# An antibody Fv against the helices and loops of a RidA family protein

This site posed a mixed chemical problem: covering the target's exposed valines and a tyrosine while finding partners for the lysine, arginine and glutamates among them. The target was a RidA family protein from the Bacteroidota/Chlorobiota group. All structures and outcomes here were computed, and no affinity was measured.

Target sequence: MQRAAITDAKTIGPYSPAQQVGNFLFVSGQIGLNTLTGKLESQDIETETRQVLVNLMGILQSAGYDSSNVVSTNVYLKDINDFVKMNVVYAKYFQEGNYPTRATVQVAALPKDARIEISAIAYKSNKK

Starting Fv: VH: EVQLQQSGPELVKPGASVKISCKASGYTFTSYFLHWVKQSHGKSLEWVGYTVVKYGTTGYNQKFKSKATLTLDNSSRTAYMELRSLTSEDSAVYYCVRDPISLSPDGYIYWGQGTTLTVSS VL: DIKMTQSPSSMYASLGERVTITCKASQGILNFISWFQQKPGKSPKTLIYRSSNLADGVPSRFSGSGSGQDYSLTISSLEYEDMGIYYCLQDAFHPMTFGAGTKLELK

Modelled complex:
């Protein structure tokens, strides 16, 4: 089975933004970088989470996927007490009744002192 | 049928406080944001903040954090906005706005009828 | 904050004319845009949500389109009742932000 890298998004290290393998798309963990400036500009967890999800959905779109195709996410929080505020934002990007599976954990540190990182796996049964 | 019924017009003196209400019906109150929006005469609209029962959270536009207090009462299906230390710059029409908490095939922003606040000496 | 640049600020149009109003966001907003109409002395009424979906009871002559940063509202054939002020609204980011409005007047 042949794989293809999605190279449209900027990265901060030696990894692909996403890799498509058959009908699956594996999306690298996203942090809340502003895609125009390349900087982490958000001042709180809600604003930062919105930027993370916008970045993640942009990568999905560039590969021909959307949020309804996301089957699994992992959420990494610097502070687990941000869980409720993260959820408020997160829910806005997925359909109620069709949320992806998810794990959420607190971590010791994230790149660039980010508050949140989200990775995803998407699936689309009739990829063009 | 969705309804957002706001309290009536208010005429108040500078320095006072006012509490505007928004009574909701015709939908599951706990599963939607209620936002507040300010419309000044001849100006763009400005988002004040939101409340939501399901998550137990309230959020504010930084511009309004020292001016407004947003609360809600699930038992009466009513949201409240209190504005304090009123000045003439607070004179505006204020709307409560219902907003889905997630992507919904048939869900969209729904506007209350508005409450006119006039701050005059 | 996301700046929503709406144009034109005002326009005159004739009955039956095709009308297009645009909003440009200062960054991509993933189709999290709504269009609403406000008639004089009335509360706003949502016309379009999530870029292209028609709200309940809104005539099919209204349509929305766009992606990324660039969005538009189109009235295919202007009717008398379409007079008023039109606004766009983004809710991809908080604070929610609004276009400055487009006043549509019949000639």
């Amino acid at each position: 089975m042949q794989r293809a890298a999605i190279t449209d998004a900027k990265t901060i290290g030696p990894y692909s933004p996403a890799q498509q393998v058959g009908n699956f798309l594996f999306v690298s963990g996203q942090i809340g970088l502003n895609t125009l400036t390349g900087k982490l500009e958000s001042q709180d967890i809600e604003t930062e989470t919105r930027q993370v999800l916008v970045n993640l959905m942009g990568i999905l779109q560039s590969a021909g996927y959307d949020s309804s195709n996301v089957v699994s996410t992992n959420v990494y929080l610097k502070d687990i007490n941000d869980f409720v505020k993260m959820n408020v934002v997160y829910a806005k990007y997925f359909q109620e009744g069709n949320y992806p599976t998810r794990a959420t954990v607190q971590v010791a540190a994230l790149p660039k002192d980010a508050r949140i990182e989200i990775s995803a796996i998407a699936y689309k049964s009739n990829k063009k | 049928e969705v309804q957002l019924q706001q309290s009536g017009p208010e005429l108040v003196k500078p320095g006072a406080s006012v509490k505007i209400s928004c009574k909701a019906s015709g939908y599951t109150f706990t599963s939607y944001f209620l936002h507040w929006v300010k419309q000044s005469h001849g100006k763009s609209l400005e988002w004040v903040g939101y409340t939501v029962v399901k998550y137990g959270t309230t959020g504010y536009n930084q511009k309004f954090k020292s001016k407004a207090t947003l609360t809600l009462d699930n038992s009466s299906r009513t949201a409240y906005m209190e504005l304090r230390s009123l000045t003439s710059e607070d004179s505006a029409v204020y709307y409560c706005v219902r907003d889905p908490i997630s992507l919904s095939p048939d869900g969209y922003i729904y506007w209350g009828q508005g409450t006119t606040l006039t701050v005059s000496s | 904050d996301i700046k929503m640049t709406q144009s034109p600020s005002s326009m005159y149009a004739s009955l039956g004319e095709r009308v297009t109003i645009t909003c440009k966001a200062s960054q991509g907003i993933l189709n999290f845009i709504s269009w609403f109409q406000q008639k004089p002395g009335k509360s706003p009424k949502t016309l379009i949500y999530r870029s292209s979906n028609l709200a309940d009871g809104v005539p099919s002559r209204f349509s929305g389109s766009g992606s990324g940063q660039d969005y538009s509202l189109t009235i295919s054939s202007l009717e008398y009742e379409d007079m008023g002020i039109y606004y766009c609204l983004q809710d991809a980011f908080h604070p929610m932000t609004f276009g400055a409005g487009t006043k549509l007047e019949l000639k």

Numbering runs sequentially along each chain. Each design was made from, and compared with, the best so far, called the template.

## The CDR3 loops around target K92

Light-chain D91F brought a large predicted loss. The aspartate had formed a salt bridge with target K92, and the variant could not be placed reliably on the target. A phenyl ring cannot compensate a lysine's charge, which may explain the result.

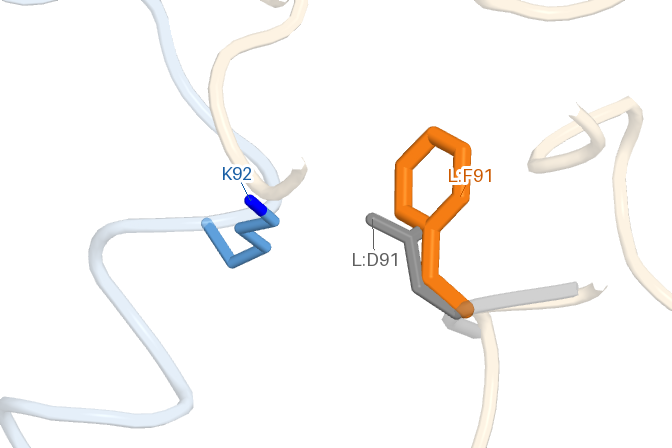
Light-chain D91F is overlaid on the template's pose near target K92, with old side chains gray, new ones orange and target residues blue. Throughout, dashed lines are the polar contacts of just the one model drawn; the discussion ignores those that don't recur across predictions.

Heavy-chain Y55Q+P100N+L103Y was strongly disfavored by the calculation. In the template, Y55 had rested on target V88, the P100 backbone had hydrogen-bonded to target K92, and L103 had lain along target Y93, F94 and Q95. No dependable binding mode emerged, and no single replacement could be blamed.

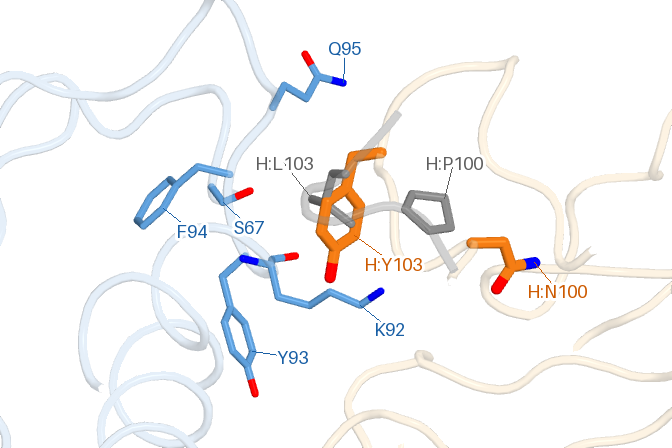
Heavy-chain L103Y and P100N are overlaid on the template's pose beside target K92, Y93, F94 and Q95.

With heavy-chain L103I alone, predicted affinity rose. Isoleucine kept the leucine's packing and its backbone hydrogen bond with target F94, and added one with target E96. Neighboring heavy-chain S102 gained hydrogen bonds to target Y99 and the A91 backbone. Branching nearer the backbone may have settled the loop against the target. This design became the template.

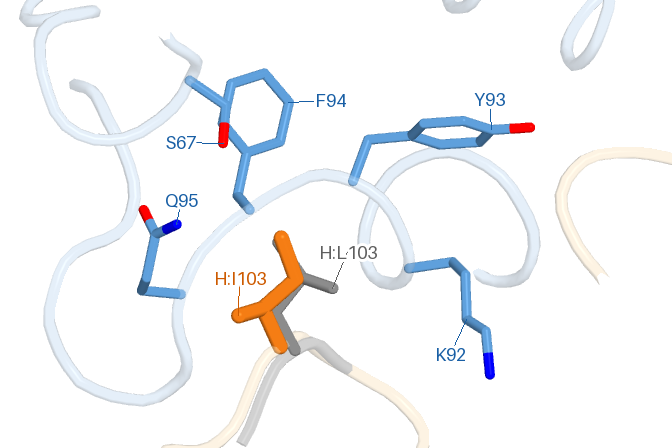
Heavy-chain L103I is shown with target K92, Y93, F94 and Q95.

## The heavy-chain rim and light-chain CDR3

Heavy-chain Y55F+T58A with light-chain A92S was predicted to be highly deleterious. Heavy-chain Y55 had touched target N87 and V88, T58 had made no lasting contact, and the light-chain A92 backbone had hydrogen-bonded to target R50 and Y93. The modelled complex was too uncertain to show what took their place.

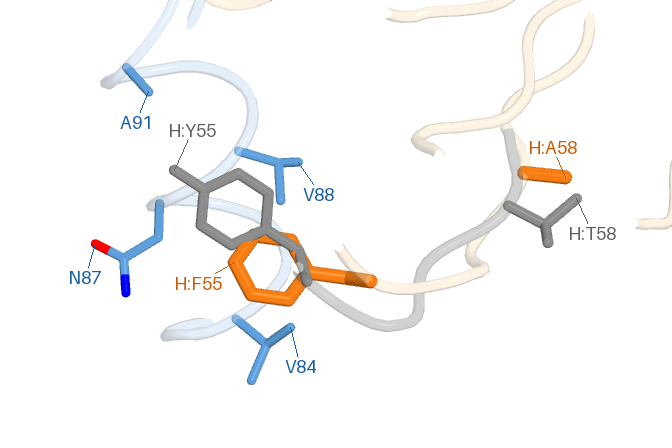
Heavy-chain Y55F and T58A are shown with target V84, N87, V88 and A91.

The calculation also disfavored heavy-chain I101V with light-chain A92S+F93L, though less severely. Heavy-chain V101 preserved the backbone bond with target K92. Light-chain S92 kept the bond to target Y93 but lost that to R50, while light-chain L93 touched target R50 as well as Q51 and V54. The lost hydrogen bond or aromatic surface may have mattered.

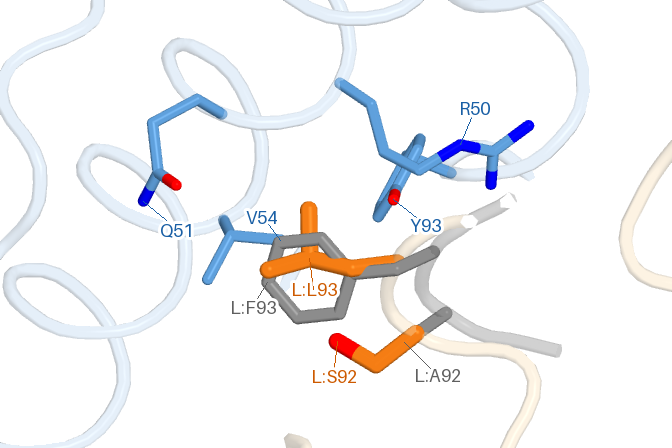
Light-chain F93L and A92S are shown with target R50, Q51, V54 and Y93.

Heavy-chain S31K+T58A+I101V gave a predicted gain. Where S31 had lacked a steady partner, the longer, positive lysine reached target E96 and formed a salt bridge. Heavy-chain A58 stayed clear of the target, V101 kept its backbone bond, and V52 and Y55 gained packing on target V88 and V84, respectively. The salt bridge was a plausible cause, though it was not tested alone. All three replacements were carried forward.

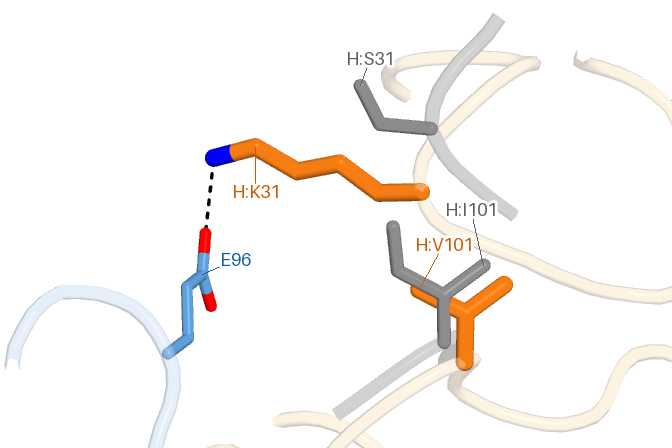
Heavy-chain I101V and S31K are shown with target E96.

## Aromatic rings near target R50 and V88

Light-chain H94F was predicted to impair binding. Histidine had both leaned on target R50 and hydrogen-bonded to it. Phenylalanine lay against target R50 and E46 but could not make that bond, suggesting that this charged patch suited a polar ring better.

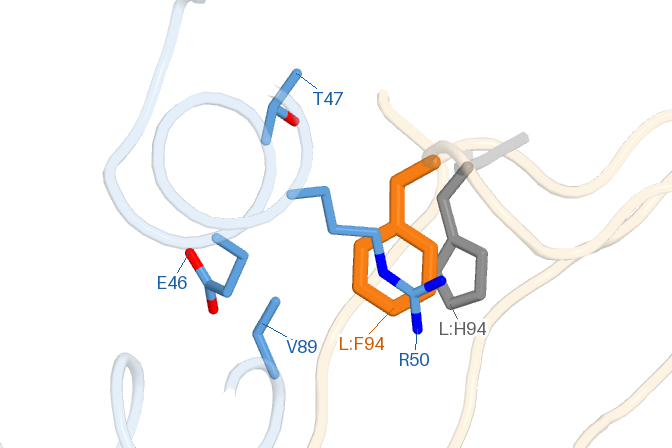
Light-chain H94F is shown with target E46, T47, R50 and V89.

Predicted affinity fell sharply with heavy-chain Y55F alone. The ring still covered target V84 and V88, although the distant light-chain A92 lost its backbone bond to target Y93. The local contacts did not explain why the hydroxyl mattered so much. Its removal might also have accounted for the earlier loss with Y55F.

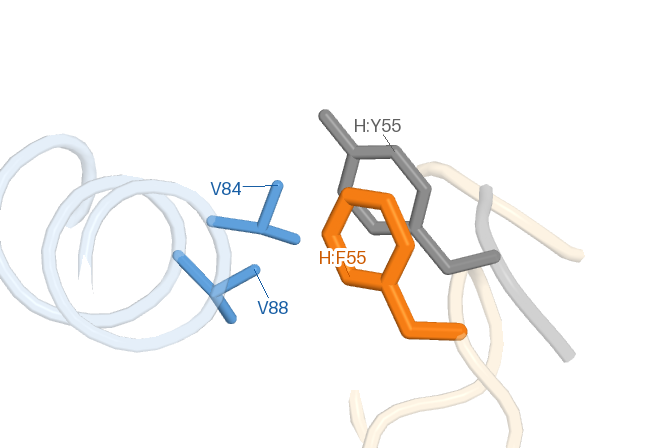
Heavy-chain Y55F is shown with target V84 and V88.

A large predicted loss followed light-chain M96F. Methionine had made no persistent target contact, whereas phenylalanine reached target R50. The rigid ring may have crowded that arginine or the junction between the antibody chains, so an added contact was no guarantee of benefit.

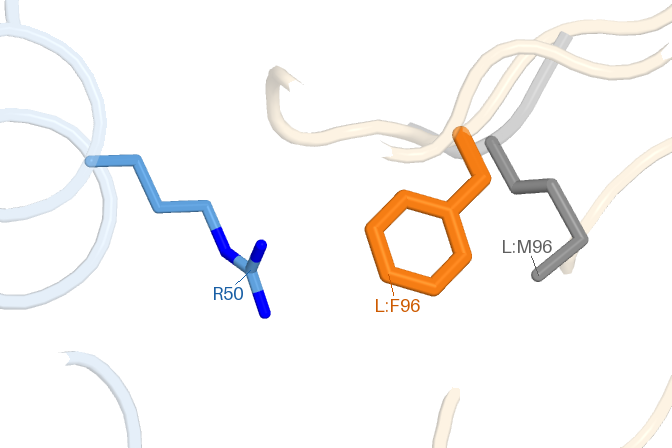
Light-chain M96F is shown with target R50.

## The CDR2 loops and light-chain position 93

Light-chain S51A was predicted to be neutral. Neither side chain engaged the target, consistent with a position outside the interface. The template kept serine.

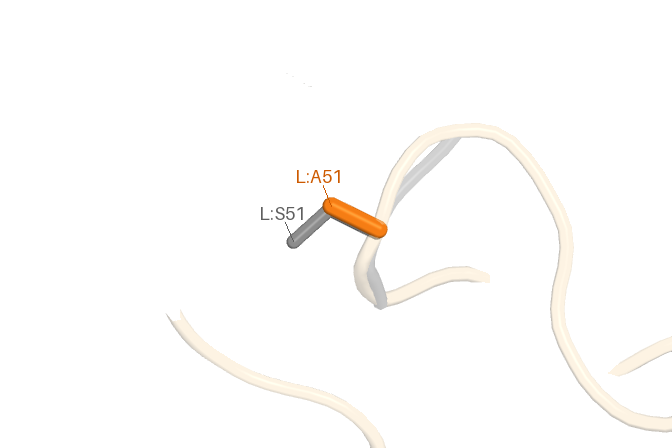
Light-chain S51A is shown, with no target residue close enough to draw.

Heavy-chain K54R with light-chain A92S+F93L was predicted to impair binding greatly. Heavy-chain position 54 had no steady partner before or after, light-chain S92 retained the backbone bond to target Y93, and light-chain L93 again added contact with target R50. These small changes did not account for the size of the loss.

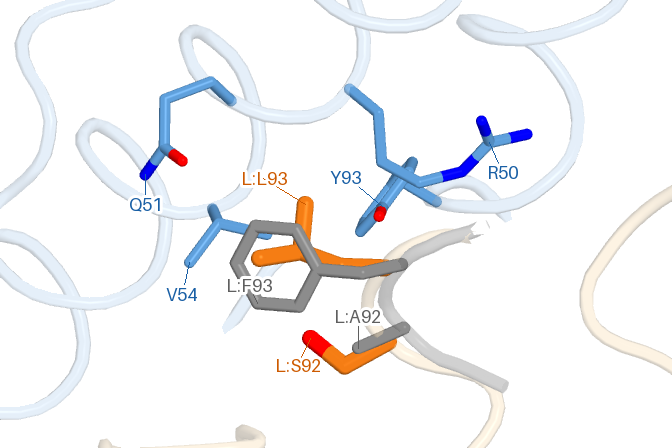
Light-chain F93L and A92S are shown beside target R50, Q51, V54 and Y93.

Heavy-chain V53A+T57S with light-chain F93L was predicted to be deleterious. Neither heavy-chain position had held a steady contact, and only S57 now grazed target V88. Light-chain L93 touched target R50, Q51 and V54, while heavy-chain Y50 gained a hydrogen bond to target E46. Every design containing F93L lost ground in the calculation, hinting that the larger ring fitted this helix better, but that replacement was never isolated.

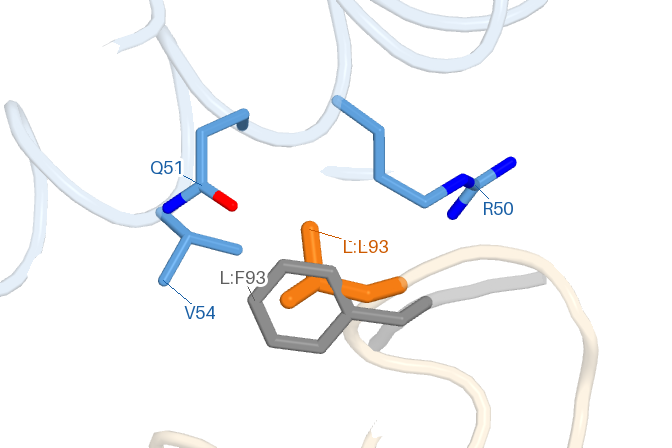
Light-chain F93L is shown with target R50, Q51 and V54.

## The CDR1 loops and the target helices

Heavy-chain F33Y+S102N with light-chain L30I was predicted to improve binding. Heavy-chain Y33 kept the ring on target V88 and added a hydrogen bond to its backbone. Heavy-chain N102 traded packing on target A91 for contact with E96 and a hydrogen bond to Y99. Light-chain I30 extended the leucine's coverage of target V54 and M57 to Q61 and Y93, its backbone bonding to Q61. Heavy-chain Y50 also gained a hydrogen bond to target R50. Any of these could have helped, and all three replacements entered the template.

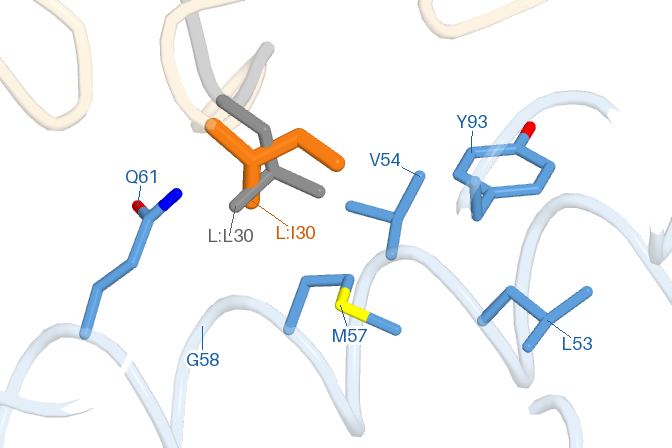
Light-chain L30I is shown with target V54, M57, Q61 and Y93.

Heavy-chain V52A with light-chain I30T+H94E produced a large predicted loss. Heavy-chain A52 still touched target V88, but the smaller, polar light-chain T30 gave up target V54, Y93 and the backbone bond to Q61. Light-chain E94 formed a salt bridge with target R50, while heavy-chain Y50 lost its bond to that arginine. The new charge pair apparently could not offset the contacts surrendered.

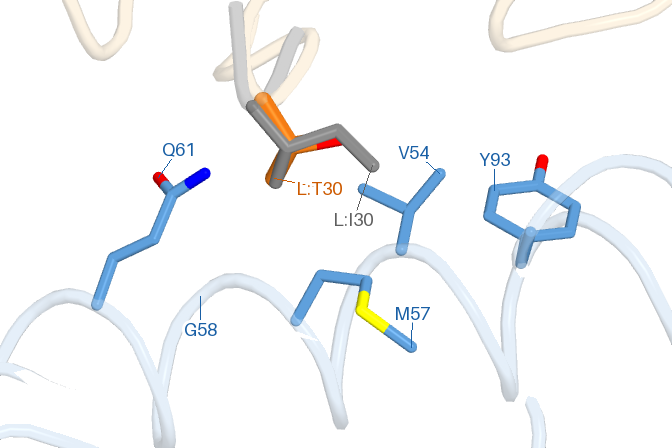
Light-chain I30T is shown with target V54, M57, Q61 and Y93.

## The assembled interface

The best design combined heavy-chain S31K+F33Y+T58A+I101V+S102N+L103I with light-chain L30I. The calculation strongly favored it over the start and modelled its interface with confidence.

Final Fv: VH: EVQLQQSGPELVKPGASVKISCKASGYTFTKYYLHWVKQSHGKSLEWVGYTVVKYGTAGYNQKFKSKATLTLDNSSRTAYMELRSLTSEDSAVYYCVRDPVNISPDGYIYWGQGTTLTVSS VL: DIKMTQSPSSMYASLGERVTITCKASQGIINFISWFQQKPGKSPKTLIYRSSNLADGVPSRFSGSGSGQDYSLTISSLEYEDMGIYYCLQDAFHPMTFGAGTKLELK

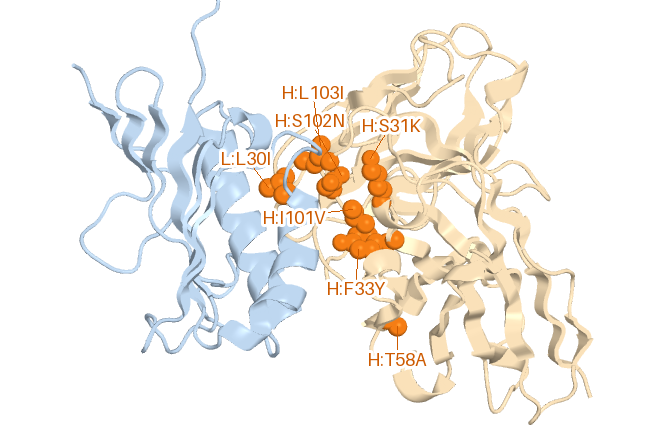
The final complex is shown with the target pale blue, the binder pale orange and side chains differing from the start as orange spheres.

The predictions favored carboxylates around target K92, from light-chain D91 and heavy-chain D99, and a polar ring at light-chain 94 beside target R50. They favored isoleucine over leucine at heavy-chain 103, along target residues 93–95, and tyrosine at heavy-chain 55, over target V84 and V88.

With support only from combined replacements, they also favored lysine at heavy-chain 31 facing target E96, tyrosine at heavy-chain 33 on target V88, and asparagine at heavy-chain 102 beside target Y99. The same caution applied to the hydrophobic light-chain I30 and F93 around target V54, which were best left unshrunk.

The clearest change to avoid was phenylalanine at light-chain 91, 94 or 96, or at heavy-chain 55. In these models, the target rewarded nonpolar packing that left its polar partners in place.